An arginine-rich surface poses a chemical problem: each arginine offers a positive charge, hydrogen-bond donors and a long, partly greasy stem, and a binder must accommodate them alongside exposed backbone and nonpolar side chains. Here that surface belongs to bacterial ribosomal RNA small subunit methyltransferase D, and the binder is a nanobody. Every structure below, and every gain, loss or tie in binding, is a computational estimate rather than a measurement.

Target sequence: MKNNLLRIIGGEWRSRKLKFADVPGLRPTPDRVRETLFNWLQWHVPGARCLDLFAGSGALGLEALSRGARDVVMVEKHPAAAQALRDNLTLLGARNARLVHDDALRYLGRETEAFDLIFLDPPFRQKLLEPVLEKLFAQALLKQDGMIYLEQESEAETDFARFGLQVHRETTAGQVRSLLLVQS

Starting nanobody: QVQLVESGGGLVQAGGSLRLSCAASGSLGRIKREGWYRQAPGKERELVAAITSGGSTDYADSVKGRFTISRDNAKNTVYLQMNSLKPEDTAVYYCNFEVYIDPDNPGLLIEYWGKGTPVTVSS

Co-folded model of the target and the binder:
């Protein structure tokens, strides 16, 4: 396996390979999962305002930009990962992106403009998902027709109905369950 | 790697003054905007004051006339002079630098945030 390379699957930067930071636990969403997700979203990404709340390598946010998102906010708290994202955004000549070097929940507490697409790939087993969902809906950060993409452990149980969400699409790869959620 | 460090907070009696400082370490690049935000217990973080690279300032209504934001470009440092302090000003104060990732692409930005410095105003 080549160390710390991310491949952009489609769009303007198709086939570009980017280095991402060597941070414990930082791994991009696999190519196959990203391809499946962005096939599901092919009519929703162009022109969309997107949030990549646990940006990491930028696998999701950079793919959305490549495929025509209007703008993407990428939140990343780890200094090395944030620096690598900054470098990759420069290398790609990206437009209309905002990188936020801050904690995800601190960022959400001050955001007021809603998103069309929200990508949630929190670190596993840190119990971040439900506090994030609570804050997203308390701040009204998902547009009415918006969607949430979520990665979680395959054994995790979350009551999405209590947030007014239902599973629209799902796939499993190894121990990771990938969900596309819509409002009920 | 960039880090922001706030200082100058503490305990002060109502009517008093404090001066907050926020210094950026590391190589920032071209700054678009610096600001001070605050978060009181049980409330969301709010803008207090901001200053653009061109020197334009913006203040929350609750602090106009009492607080002054200023900058020392040579030191990559932003200041908040807080006069006539009230108990309602009690909060954790955070500084923020908004920086161009690439000056040729003005829609491409990074935000840096400090850890915060507590300010307590006693009655």

Numbering is sequential along each chain and follows no antibody scheme. The nanobody's CDR3 loop pairs backbone to backbone with the target strand running from Ala97 to His101, near the target's helical Arg86 and Arg110. Substitutions are always in the binder, and each mutant is compared with the parent, the best design so far.

Say we engineer tyrosine 112 to phenylalanine into CDR3. Is the prediction a gain, a loss or no real change?

Prediction: A loss. The binder's Tyr112 rests against target His101 and hydrogen-bonds to target Arg86. Phenylalanine keeps the ring contact but has no hydroxyl, so the missing hydrogen bond is the likely cost.

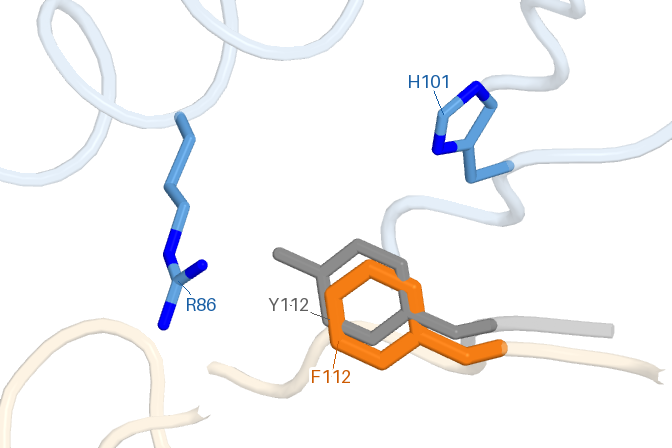
Tyrosine 112 to phenylalanine near target Arg86 and His101, with the old side chain gray, the new one orange and target residues blue. Only one of the repeated predictions is pictured each time, with dashes for its possible hydrogen bonds; the description keeps to bonds found in a majority of the models.

Can you tell whether glutamate 34 to methionine, in CDR1, improves or worsens predicted binding?

Prediction: Neither; it looks about neutral. Neither side chain keeps in contact with the target. Binder Leu109 stops leaning on target Arg98, at no evident cost, and the parent stays.

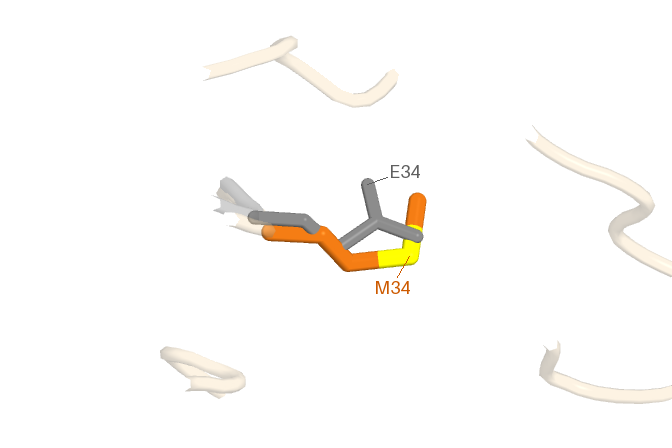
Glutamate 34 to methionine, with no target residue near enough to draw.

How does glycine 107 to asparagine, in CDR3, look for binding?

Prediction: Promising; binding improves. Glycine offers only a backbone hydrogen bond to target Ala97. Asparagine keeps it and adds an amide side chain that lies against target Asn96 and hydrogen-bonds to it. Binder Asn105 also bonds to the backbone of target Arg95. These additions apparently outweigh binder Lys32 coming near the like-charged target Arg98. This mutant becomes the parent.

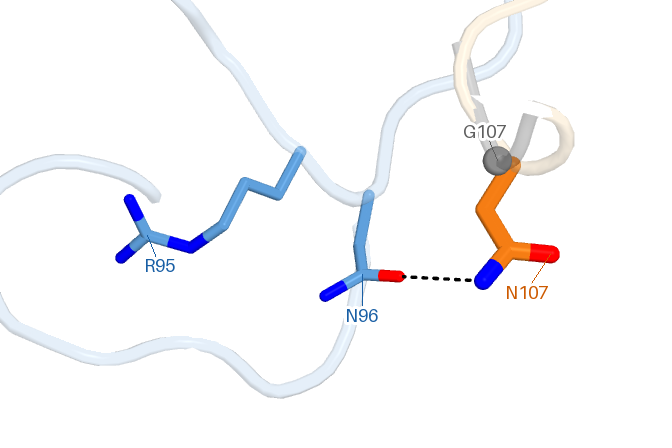
Glycine 107 to asparagine beside target Arg95 and Asn96.

Would glutamate 111 to arginine, in CDR3, be preferred over the parent for engaging the target?

Prediction: No, the parent binds far better. Binder Glu111 forms salt bridges with target Arg98 and Arg110, touches Val100 and pairs with the backbone of Leu99 and His101. The mutant has no reliable modelled pose, plausibly because a positive charge between these arginines turns attraction into repulsion.

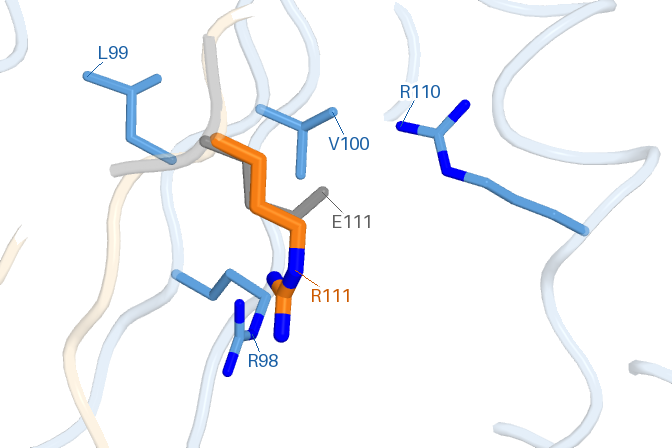
Glutamate 111 to arginine, laid onto the parent's pose, near target Arg98, Val100 and Arg110.

Say we combine isoleucine 101 to glycine with leucine 109 to isoleucine, both in CDR3. Predicted gain, loss or no real change?

Prediction: A loss. Binder Ile109 keeps leucine's contact with target Arg98 and its backbone bonds to Ala97 and Leu99. Binder Gly101 gives up isoleucine's packing against target Arg86 and Leu89 for a backbone hydrogen bond to Thr90, and contacts with the target's Ala94 to Asn96 loop rearrange. Lost nonpolar cover may be the cause, but the substitutions are not separated.

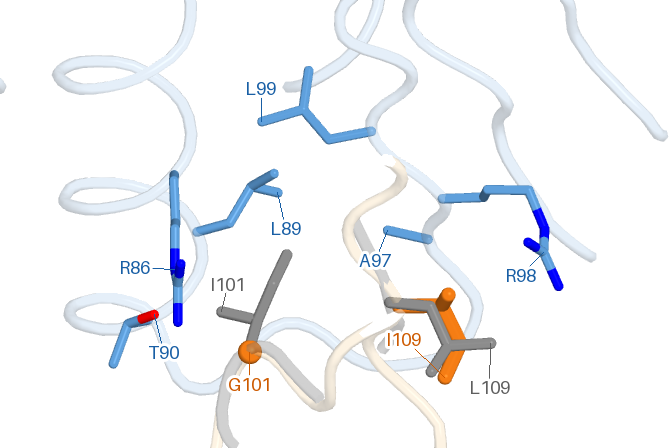
Isoleucine 101 to glycine and leucine 109 to isoleucine near target Arg86, Leu89, Thr90 and Arg98.

Does glycine 29 to glutamate in CDR1, with asparagine 107 to tyrosine, improve or worsen predicted binding?

Prediction: It worsens it greatly. Binder Tyr107 still lies against target Asn96 but makes no hydrogen bond to it. Binder Gly29 only grazes target Arg86; glutamate finds no lasting partner, and neighbouring Leu28 loses its backbone bond to that arginine. Either substitution could be responsible.

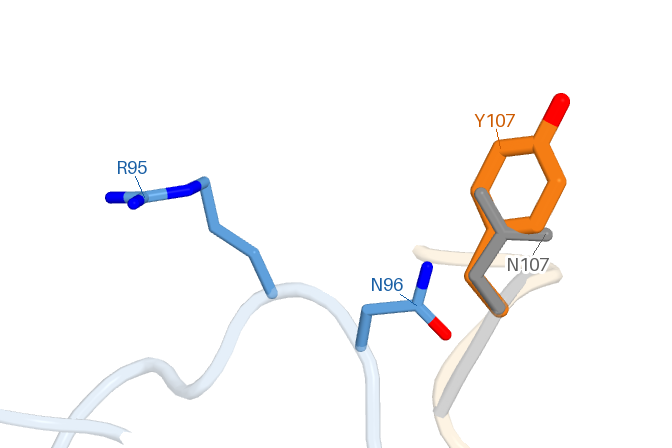
Asparagine 107 to tyrosine beside target Arg95 and Asn96.

How does glutamate 34 to glutamine, together with isoleucine 110 to glutamate in CDR3, look for binding?

Prediction: Favorable; binding improves. Binder position 34 still makes no lasting contact. Binder Glu110 keeps isoleucine's packing against target Arg86 and Leu99, while its carboxylate adds a salt bridge to Arg86 and a hydrogen bond to His101. Binder Tyr112 also bonds to that histidine, though Leu28 and Asn105 lose hydrogen bonds. Charge pairing is an attractive explanation, but Gln34 may contribute. Both substitutions pass into the new parent.

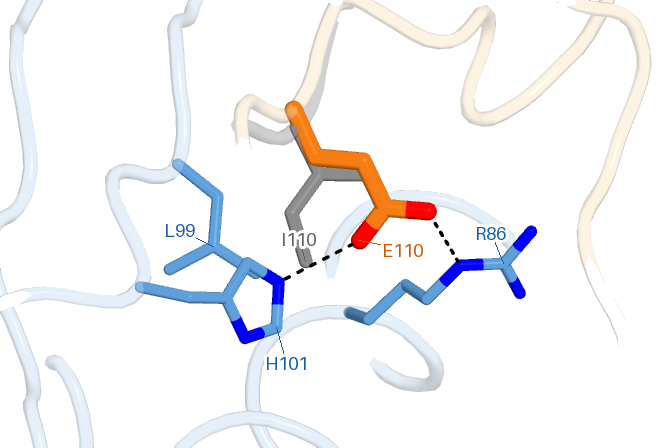
Isoleucine 110 to glutamate among target Arg86, Leu99 and His101.

Would a mutant with isoleucine 101 to phenylalanine and glutamate 110 to glutamine be preferred over the parent?

Prediction: No, it binds far less well, and no dependable pose emerges. Both original residues touch target Arg86. Glutamine cannot form the salt bridge, and a rigid ring may crowd the space isoleucine fills, but their shares are unknown.

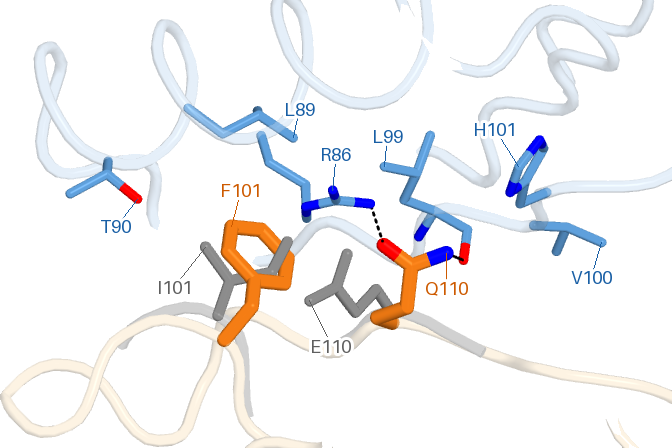
Isoleucine 101 to phenylalanine and glutamate 110 to glutamine near target Arg86, Leu89 and His101.

Say we introduce glutamate 98 to aspartate and leucine 108 to tyrosine, both in CDR3. Predicted gain, loss or no real change?

Prediction: A large loss, with no trustworthy pose. In the parent, binder Glu98 forms a salt bridge with target Arg98, and binder Leu108 nestles among target Leu89, Ala94 and Ala97. Aspartate may be too short for the first job, and tyrosine too large for the second.

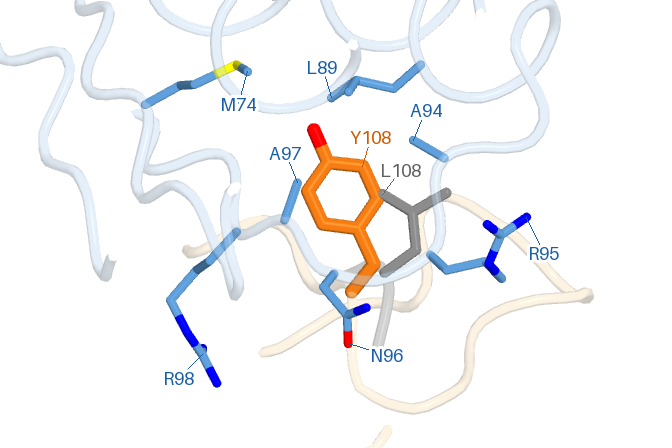
Leucine 108 to tyrosine, laid onto the parent's pose, near target Leu89, Ala94 and Ala97.

Can you tell whether isoleucine 101 to histidine, with tyrosine 112 to phenylalanine, helps or harms predicted binding?

Prediction: It harms it greatly. The binder's new histidine still touches target Arg86 and adds hydrogen bonds to Arg86 and Thr90. However, binder Phe112 cannot hydrogen-bond to target His101, and binder Leu108 slips off target Ala94. Phe112 was unfavorable alone in the starting design, so it probably contributes. New hydrogen bonds do not guarantee a better design.

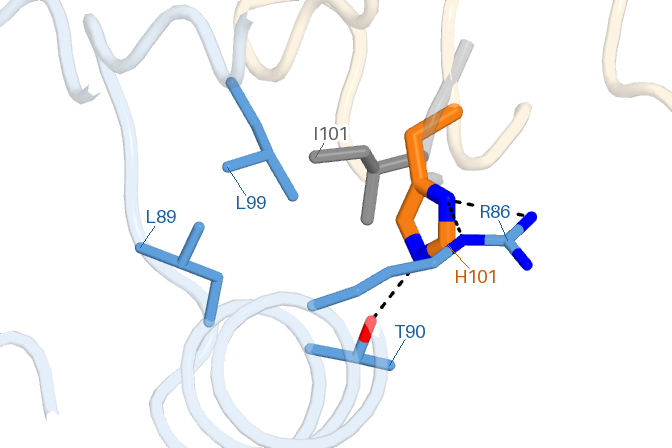
Isoleucine 101 to histidine near target Arg86, Leu89 and Thr90.

How do leucine 108 to tyrosine and tyrosine 112 to phenylalanine look together?

Prediction: Very poor; binding deteriorates and the pose is uncertain. The pair removes the hydroxyl that bonds to target His101 and brings a bulky ring to the patch at target Leu89. Both Tyr108 mutants so far lack a reliable pose, which suggests crowding, although each carries another substitution.

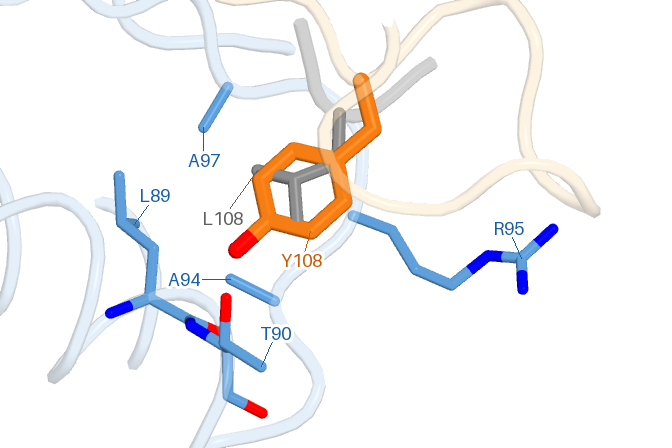
Leucine 108 to tyrosine near target Leu89, Ala94 and Ala97.

Would leucine 108 to asparagine plus tyrosine 112 to asparagine be preferred over the parent?

Prediction: No, the parent is far ahead. Binder Asn108 trades leucine's nonpolar contacts for hydrogen bonds to the backbone of target Ala94, Asn96 and Ala97. Binder Asn112 scarcely reaches target His101. Binder Glu110 loses its bond to that histidine, and Asn107 its backbone bond to target Ala97. The new polar contacts seem a poor exchange, since such groups must first shed water.

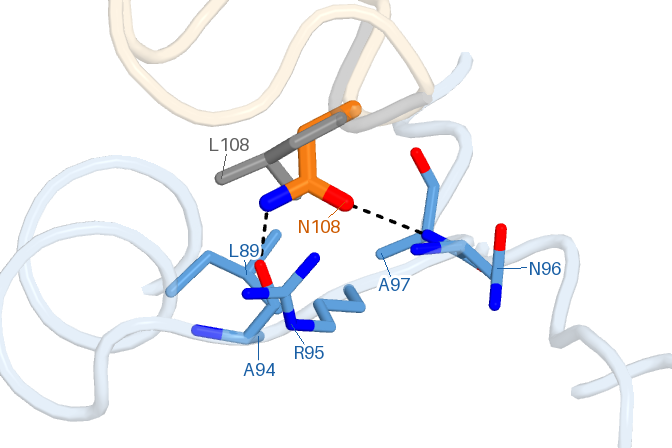
Leucine 108 to asparagine beside target Leu89 and the stretch from Ala94 to Ala97.

Say we engineer in glutamate 98 to glutamine and glutamate 111 to arginine. Predicted gain, loss or no real change?

Prediction: A large loss, without a credible pose. Both binder glutamates form salt bridges with target Arg98; one is now neutral and the other reversed. Arg111 was very damaging alone, so this says little about Gln98.

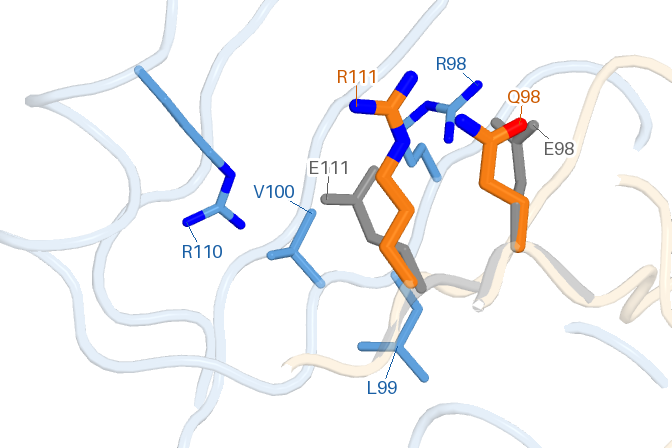
Glutamate 98 to glutamine and glutamate 111 to arginine, laid onto the parent's pose, near target Arg98 and Arg110.

Does glutamate 110 to tyrosine improve or worsen predicted binding?

Prediction: It worsens it. The ring spreads over target Ala82, Arg86, Leu99 and His101 and keeps a hydrogen bond to the histidine. But the salt bridge to Arg86 disappears, and binder Tyr112 loses its hold on target His101. Even with binder Arg45 gaining a salt bridge to target Asp102, wider contact apparently cannot replace a compact acid here.

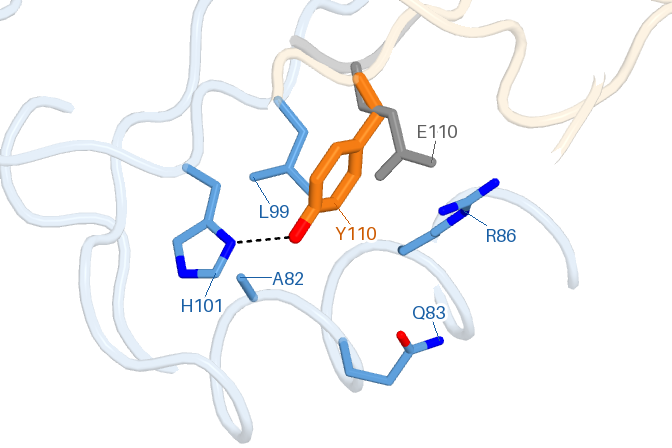
Glutamate 110 to tyrosine among target Ala82, Arg86, Leu99 and His101.

How does asparagine 107 to glycine, with leucine 108 to asparagine, look for binding?

Prediction: Very poor; binding falls sharply. Binder Gly107 only brushes target Asn96 and Ala97, losing the backbone bond. Binder Asn108 again swaps the nonpolar patch for hydrogen bonds to the target backbone. Reversing an earlier gain probably accounts for part of the drop, and losing leucine may add to it.

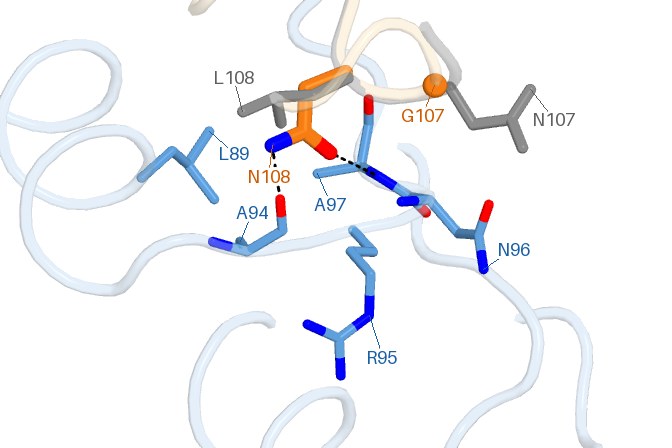
Asparagine 107 to glycine and leucine 108 to asparagine near target Leu89, Asn96 and Ala97.

Would glutamate 110 to glutamine with glutamate 111 to aspartate be preferred over the parent?

Prediction: No, the parent binds far better, and the mutant cannot be placed with confidence. Glutamine removes the charge facing target Arg86. Aspartate keeps its charge but may be too short to span target Arg98 and Arg110. Either could explain the drop.

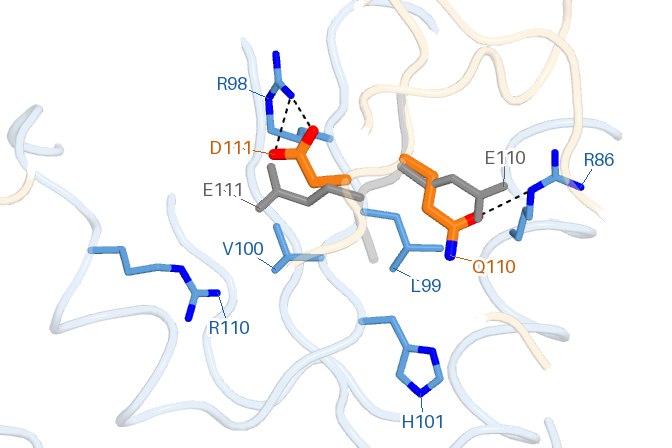
Glutamate 110 to glutamine and glutamate 111 to aspartate near target Arg86, Arg98 and Arg110.

Say we make serine 53 to glycine in CDR2 and asparagine 105 to lysine in CDR3. Predicted gain, loss or no real change?

Prediction: A gain. Binder position 53 has no lasting target contact either way. Binder Asn105 just skims target Ala94 and Arg95, whereas lysine lies against Gly93 and Arg95. Binder Tyr112 regains its bond to target Arg86, and binder Glu111 settles against target Arg98. Lysine's long stem may matter more than its charge beside an arginine, but Gly53 could also help. Both are carried forward.

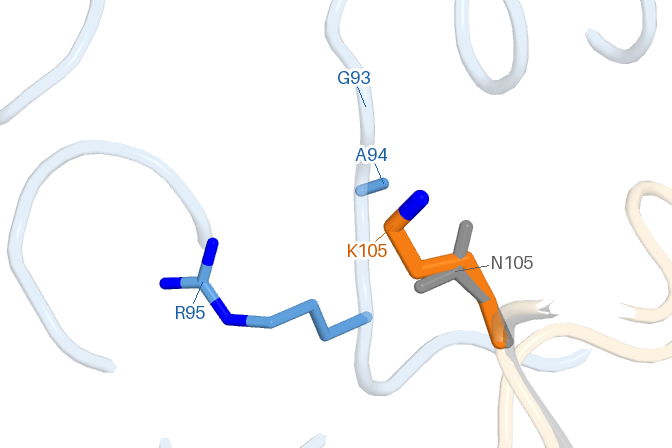
Asparagine 105 to lysine beside target Gly93, Ala94 and Arg95.

Can you tell whether asparagine 107 to serine, with tyrosine 112 to asparagine, improves or worsens predicted binding?

Prediction: It worsens it greatly. Binder Ser107 keeps the backbone bond to target Ala97 and adds hydrogen bonds to Asn96. Binder Asn112 still bonds to target His101 but loses the ring packing and the bond to Arg86. The contacts point toward the loss of tyrosine, though serine is not tested alone.

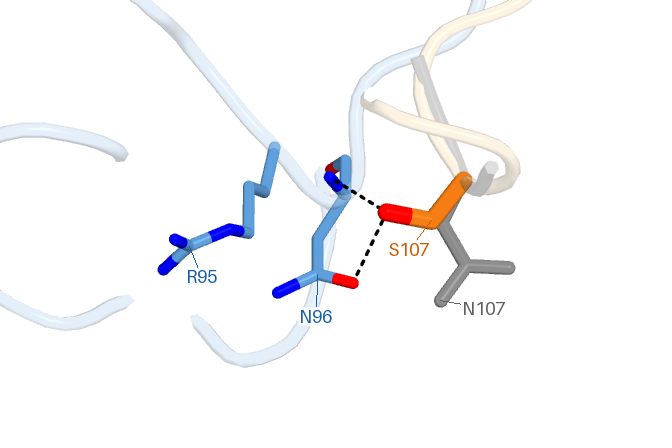
Asparagine 107 to serine beside target Arg95 and Asn96.

The best design overall carries Gln34, Gly53, Lys105, Asn107 and Glu110. It is predicted to bind far better than the start, with a confidently modelled interface.

Final nanobody: QVQLVESGGGLVQAGGSLRLSCAASGSLGRIKRQGWYRQAPGKERELVAAITGGGSTDYADSVKGRFTISRDNAKNTVYLQMNSLKPEDTAVYYCNFEVYIDPDKPNLLEEYWGKGTPVTVSS

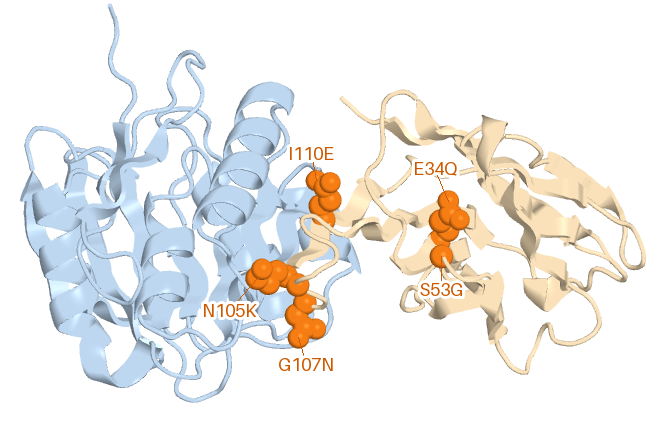
The final complex, with the target pale blue, the binder pale orange and side chains that differ from the start as orange spheres.

The predictions favor a CDR3 whose backbone, at binder positions 107, 109 and 111, pairs with the target strand, and whose glutamates face target arginines: Glu110 toward Arg86, Glu111 toward Arg98 and Arg110, and Glu98 toward Arg98. They favor Tyr112, with its ring on target His101 and its hydroxyl available for hydrogen bonding, and Asn107 against target Asn96. With less certainty, because these positions change only in pairs, they favor aliphatic Leu108 at target Leu89, Ile101 against target Arg86 and Lys105 along the target loop.

The predictions argue against a positive charge at binder position 111, tyrosine in place of Glu110 and removal of the Tyr112 hydroxyl. Paired substitutions also caution against shortening or neutralizing the glutamates, and against trading nonpolar packing for bulky rings or extra hydrogen bonds.